Q: The target is a DUF3224 domain-containing protein from Tessaracoccus, possibly just one domain of it: MSIRGTFEIEITPGDALLSGTGRFDFTKVWEGDILGASKGVMISAGDPASGTAGYVCMEAFEGEIGGKKGTLAFQQLGTMDHGNQGLRYIVVPGSGTGDLEGTIGVLNLTVDEDAGTHSVVLELSSNR

The starting design is a 94-residue minibinder: SEILEVLRALLYFIVAIAWLPGHPGVVFGDPLRRFISIYLKVKKSDDGDEIVELAEEALDVLEEIKDKMKKMNVKSPSFDDLVDELREAIKENQ

A model of the two together, with the target as the first chain:
Amino acid sequence: MSIRGTFEIEITPGDALLSGTGRFDFTKVWEGDILGASKGVMISAGDPASGTAGYVCMEAFEGEIGGKKGTLAFQQLGTMDHGNQGLRYIVVPGSGTGDLEGTIGVLNLTVDEDAGTHSVVLELSSNR
Amino acid sequence: SEILEVLRALLYFIVAIAWLPGHPGVVFGDPLRRFISIYLKVKKSDDGDEIVELAEEALDVLEEIKDKMKKMNVKSPSFDDLVDELREAIKENQ
Repeated sequence: MSIRGTFEIEITPGDALLSGTGRFDFTKVWEGDILGASKGVMISAGDPASGTAGYVCMEAFEGEIGGKKGTLAFQQLGTMDHGNQGLRYIVVPGSGTGDLEGTIGVLNLTVDEDAGTHSVVLELSSNR
Repeated sequence: SEILEVLRALLYFIVAIAWLPGHPGVVFGDPLRRFISIYLKVKKSDDGDEIVELAEEALDVLEEIKDKMKKMNVKSPSFDDLVDELREAIKENQ
């Protein structure tokens, strides 16, 4: 099942826990089939100028997904290795509340550079 | 230098911004590559006049990046504050 959303984001630097790492806090306002708000933290490491760096995120969503109300957590693992980029963006299993209880899936983030827009497709999985 | 530290903070911030809506190479493209080039030149320079010229070039690139941020629905008052810190650091080193 495919569910689509877009978001507006605000990003603020925070205090890094360790030398050589970064911390950024963010909030999102979601529109579309993913409708609500989320807040999250990014922790990064590596040297982006070198073309090799990475990050993790934990993000808490509250609102409606496909008409189901509740909360859900998302997590990201981002990598850049000699300029080769990867992203894994998933629902944290077991994180759903309310009508979102039991929700699992993968978020696919795409960017349209010409239109200057981005979208997220949440591909729900069969729990089993 | 003060300029180098602010440029470094801006670089990390730009990459974080690009990661969350997409990947840096996709979101910012050429402006990000140009900003990285400027940062690396400042990092290697011992010439104060060269550093100031490079920092002024960086301000131009940062305006392109800010335009892309607007198109991508990215709000960041903290980014604007860092750009202002760069302007102040340039003035203090002229």

How does it sit?

A: The binder's first helix lies across the target's strands, meeting Ile11, Phe24, Phe26 and Met42, and reaches target Pro48 and Ala49. Binder loop residues 73 to 76 run alongside the target strand from Glu8 to Ile11. Nothing here is measured: structures and binding effects alike are model predictions.

Q: With that design as the reference, what does p.Met72Tyr do?

A: The mutant is a better predicted binder and becomes the reference. In the binder's fourth helix, Met72 rested against target Val111, Gly116 and His118. Tyrosine keeps these, reaches target Glu113 and hydrogen-bonds to His118 through its backbone. The broad ring probably covers this patch more fully.

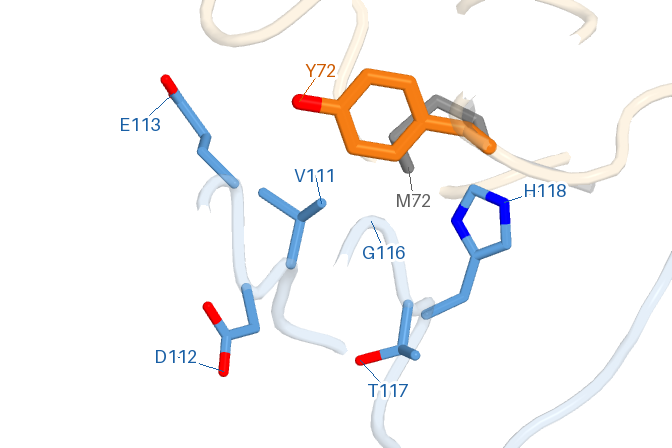
The p.Met72Tyr edit beside target Val111, Glu113, Gly116 and His118, with the old side chain gray, the new one orange and target residues blue. Here and below, any dashes link polar atoms that lie close in one sampled model; the description keeps to bonds found in a majority of the models.

Q: What about p.Ser76Thr?

A: It is predicted to bind worse. The binder's loop serine hydrogen-bonded to the backbone of target Ile11, whereas threonine only grazes that residue. Its extra methyl may keep the hydroxyl from lining up, so Ser76 stays.

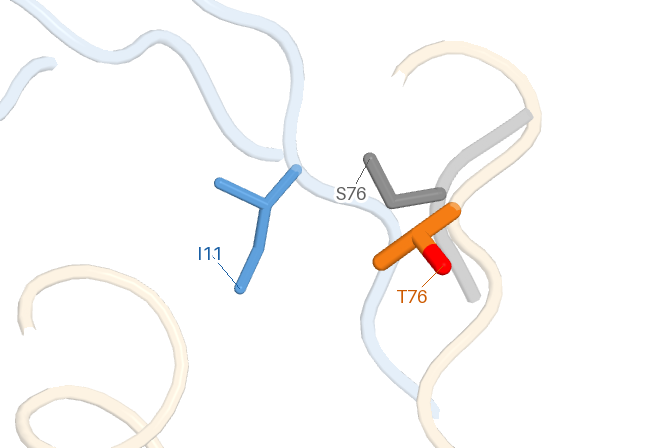
The p.Ser76Thr edit beside target Ile11.

Q: And p.Phe13Lys?

A: This mutant is a far poorer predicted binder and is dropped. Phe13, on the binder's first helix, lay against target Pro13 and Phe24. With lysine, no reliable bound arrangement emerges, plausibly because a charge is costly on that nonpolar surface.

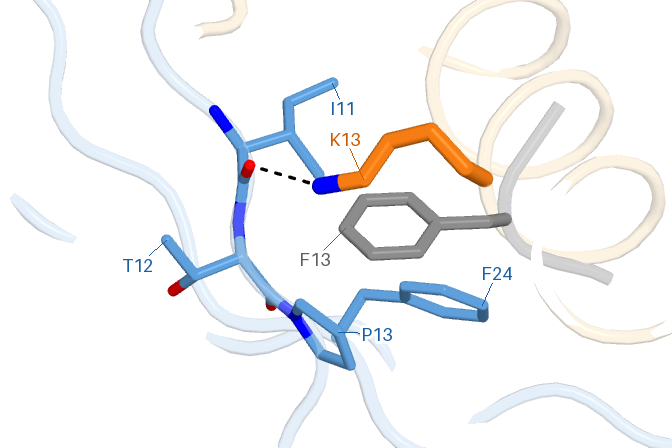
The p.Phe13Lys edit with target Ile11, Pro13 and Phe24.

Q: How does p.Lys75Tyr fare?

A: Predicted binding is about the same, and the reference stands. Tyrosine trades the loop lysine's salt bridge with target Glu8 for simple packing and loses contact with target Glu10. The backbone hydrogen bonds to target Ile9 and Ile11 persist, and may matter more than the charge.

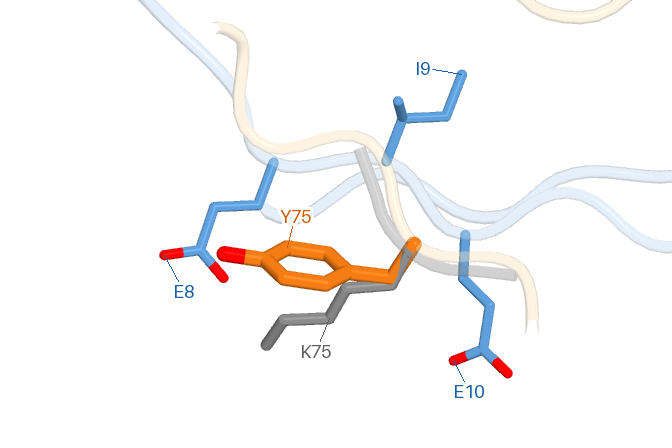
The p.Lys75Tyr edit along target Glu8, Ile9 and Glu10.

Q: What happens with p.Gly22Ile?

A: It is predicted to bind far worse, so Gly22 remains. The glycine, in the loop after the binder's first helix, only brushed target Leu109. Isoleucine meets target Val111, but binder Pro21 loses target His118 and binder His23 loses Val111. A branched residue may distort a turn that relies on glycine's flexibility.

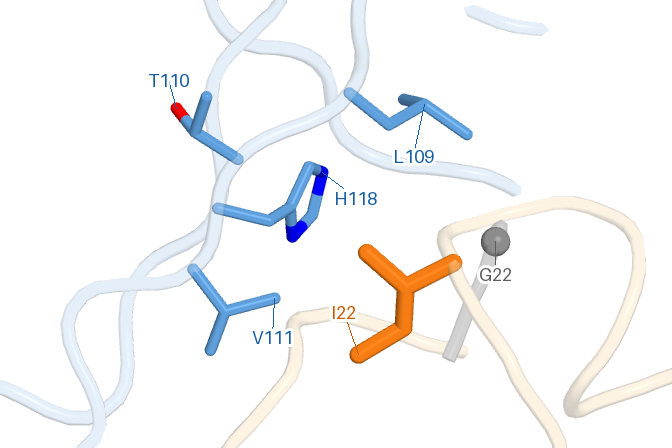
The p.Gly22Ile edit near target Leu109, Val111 and His118.

Q: Take p.Leu11Phe together with p.Val27Leu.

A: The pair gives a poorer predicted binder and is set aside. Binder residue 11, in the first helix, still touches target Pro48 and Ala49, and residue 27, in the second, still touches target Val111. Elsewhere, binder Ala16 loses target Met42 amid other shifts. Added bulk may nudge the helices, but neither edit can be singled out.

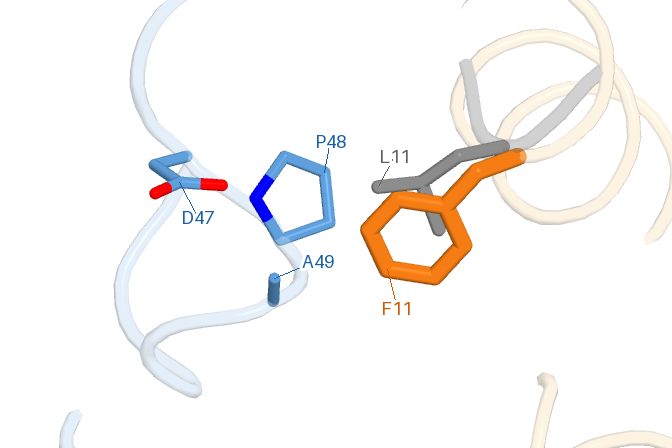
The p.Leu11Phe edit beside target Asp47, Pro48 and Ala49.

Q: What of p.Leu20Arg with p.Ser76Glu?

A: This mutant is predicted to bind far worse and is discarded. Leu20, on the binder's first helix, nestled among target Ile11, Phe26 and Met42, while Ser76 bonded to the Ile11 backbone. Now the binder has no dependable placement. Either burying arginine or removing the serine hydroxyl could be responsible.

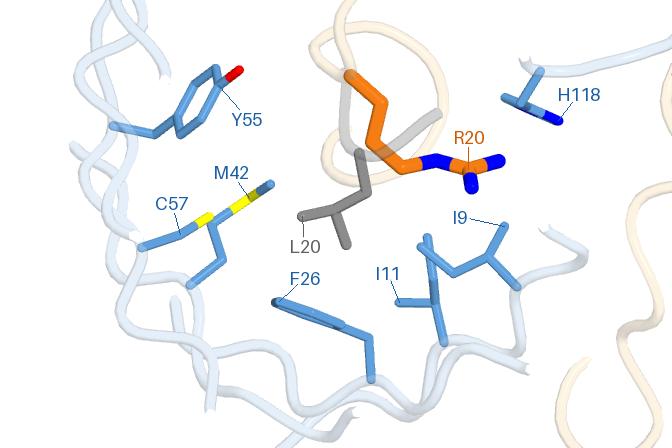
The p.Leu20Arg edit among target Ile9, Ile11, Phe26 and Met42.

Q: And p.Lys75Gln?

A: It is a comparable predicted binder, leaving the reference unchanged. Glutamine gives up the salt bridge to target Glu8 but retains the contact with target Glu10 and the backbone pairing. The charge again looks dispensable.

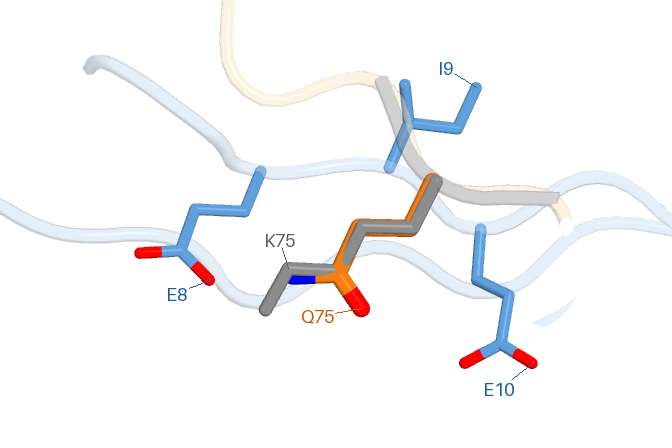
The p.Lys75Gln edit along target Glu8, Ile9 and Glu10.

Q: What does p.Lys75Val do?

A: The mutant is predicted to bind about as well, and Lys75 stays. Valine forms no salt bridge, yet touches target Glu8 and Glu10 and preserves the backbone bonds to target Ile9 and Ile11. Those bonds need no particular side chain, which probably explains the tolerance.

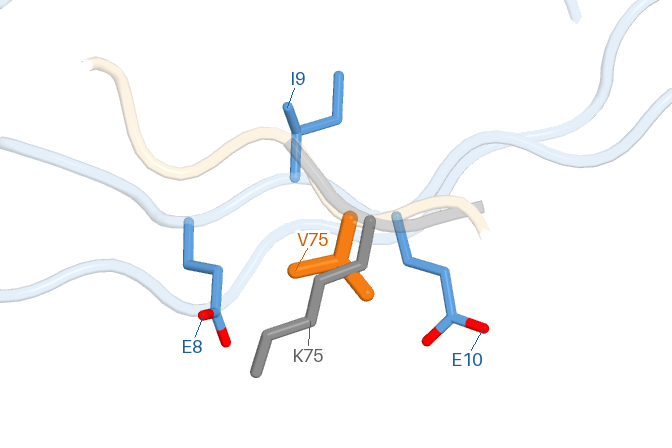
The p.Lys75Val edit along target Glu8, Ile9 and Glu10.

Q: How about p.Phe13Tyr with p.Lys75Glu?

A: Together they make a poorer predicted binder, so neither is kept. Tyr13 meets target Pro13 and Phe24 as phenylalanine did, but brings a hydroxyl to a nonpolar patch. Glu75 keeps the backbone pairing, but replaces the salt bridge with a like charge near target Glu8 and Glu10. Either might account for the decline.

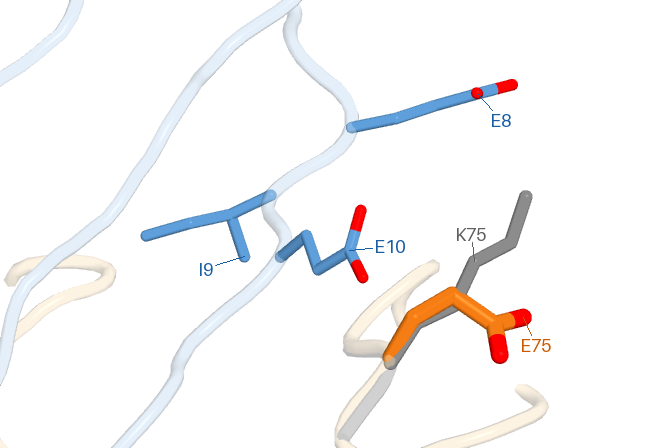
The p.Lys75Glu edit along target Glu8, Ile9 and Glu10.

Q: And p.Leu20Asn with p.Val26Ile?

A: The combination is predicted to bind worse and is not adopted. Asn20 touches target Ile9 and hydrogen-bonds to target Lys28 and Gln76, but abandons leucine's contacts with Ile11, Phe26 and Met42. Ile26, in the binder's second helix, adds target Val111 to its contact with Glu113. Lost hydrophobic packing is the likelier cause, though the edits are not separated.

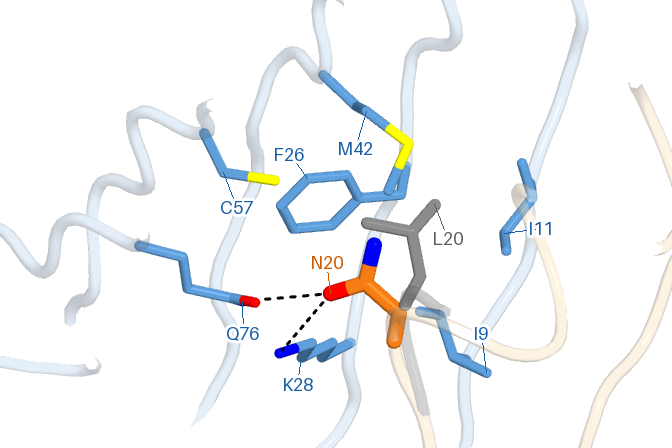
The p.Leu20Asn edit with target Ile11, Phe26, Lys28, Met42 and Gln76.

Q: What comes of p.Phe13Leu with p.His23Asp?

A: This is a better predicted binder, and both edits enter the reference. Leu13 preserves the nonpolar contacts with target Pro13 and Phe24. In the binder's loop, His23 touched target Val111 and hydrogen-bonded to target His118, while aspartate just skims Val111. Binder Pro77 gains target Glu10, but the contacts do not really explain the improvement or say which edit drives it.

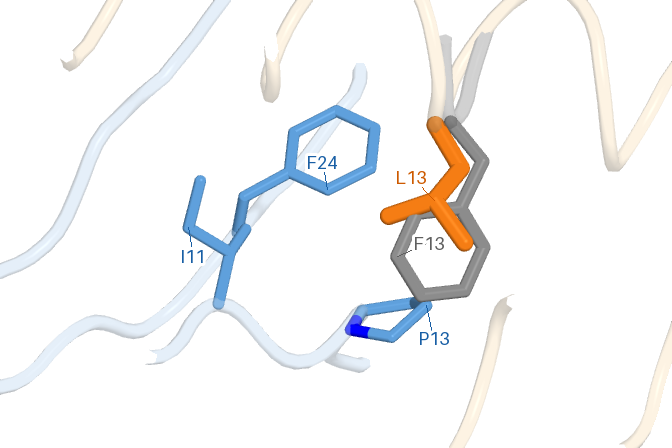
The p.Phe13Leu edit with target Ile11, Pro13 and Phe24.

Q: What about p.Leu11Gly with p.Leu20Gln?

A: The mutant is predicted to bind far worse, and both leucines stay. Gly11 loses target Pro48, hardly reaches Ala49 and may loosen the binder's helix. Gln20 keeps target Phe26 and Met42, swaps Ile11 for Ile9, and hydrogen-bonds to target Lys28 and Gln76. Those bonds apparently cannot offset the removal of both hydrophobic side chains.

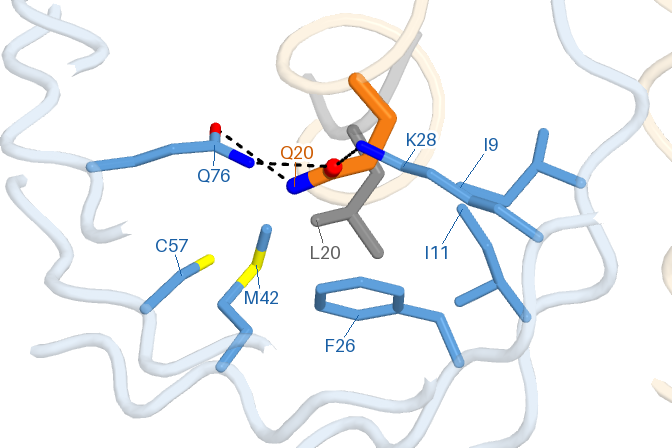
The p.Leu20Gln edit with target Ile9, Phe26, Lys28, Met42 and Gln76.

Q: And p.Ile17Val?

A: It yields a poorer predicted binder, so Ile17 is retained. From the binder's first helix, either side chain touches target Ile11. No contact disappears to explain the result, though the shorter valine may fit less snugly.

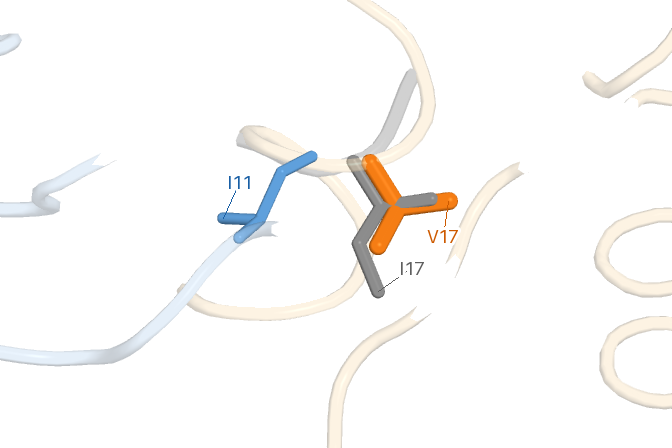
The p.Ile17Val edit beside target Ile11.

Q: How does p.Pro21Leu fare?

A: It is predicted to bind better and becomes the reference. At the end of the binder's first helix, proline touched target His118. Leucine keeps that contact and reaches target Phe7, while binder Leu13 gains target Ile11, although binder Tyr72 loses His118. The longer side chain plausibly extends the hydrophobic interface.

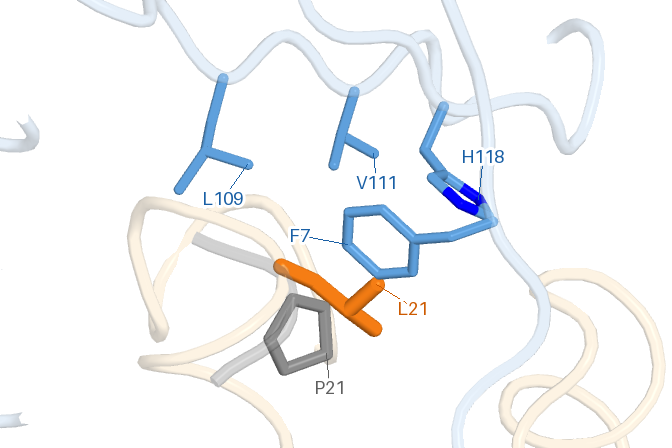
The p.Pro21Leu edit with target Phe7, Leu109, Val111 and His118.

Q: What about p.Pro24Val with p.Lys43Asn?

A: The mutant is a similar predicted binder, and the reference holds. Val24, in the binder's second helix, keeps proline's contact with target Met80 and adds packing and a backbone hydrogen bond to target Gln85. In the third helix, Lys43 scarcely met target Asp47, and asparagine has no lasting partner. The effects may be small or may cancel.

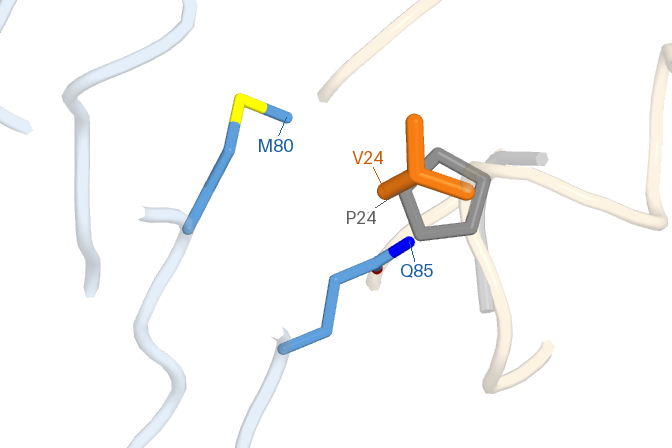
The p.Pro24Val edit beside target Met80 and Gln85.

Q: Which design comes out best overall?

A: The one carrying p.Phe13Leu, p.Pro21Leu, p.His23Asp and p.Met72Tyr. It is predicted to bind far better than the start, with a confidently modelled interface.

Its sequence is: SEILEVLRALLYLIVAIAWLLGDPGVVFGDPLRRFISIYLKVKKSDDGDEIVELAEEALDVLEEIKDKMKKYNVKSPSFDDLVDELREAIKENQ

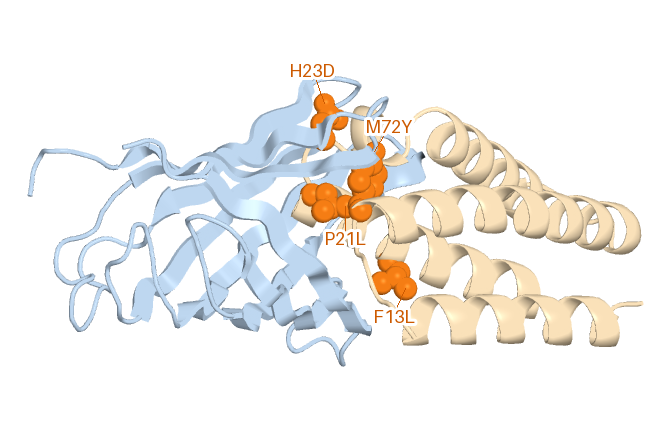
The final complex, with the target pale blue, the binder pale orange and side chains that differ from the start as orange spheres.

Q: What does this target want from a binder?

A: The predictions favor a hydrophobic helix face across the target's strands: binder Leu13 against target Pro13 and Phe24, Ile17 against Ile11, Leu20 among Ile9, Phe26 and Met42, and Leu21 reaching Phe7. Binder Leu11 by target Ala49 and Trp19 by target Met42 and Tyr55 extend that face, though Trp19 is never varied. Tyrosine suits binder position 72, near target Val111 and Gly116.

They also favor a loop pairing its backbone with target Ile9 and Ile11, supported by the hydroxyl of binder Ser76. Binder position 75 accepts lysine, tyrosine, glutamine or valine.

In the binder, they argue against lysine at 13, a shorter side chain at 17, isoleucine in place of Gly22 and threonine at 76. Polar or charged residues at 20 and replacements for Leu11 also look unfavorable, although that evidence comes only from paired edits.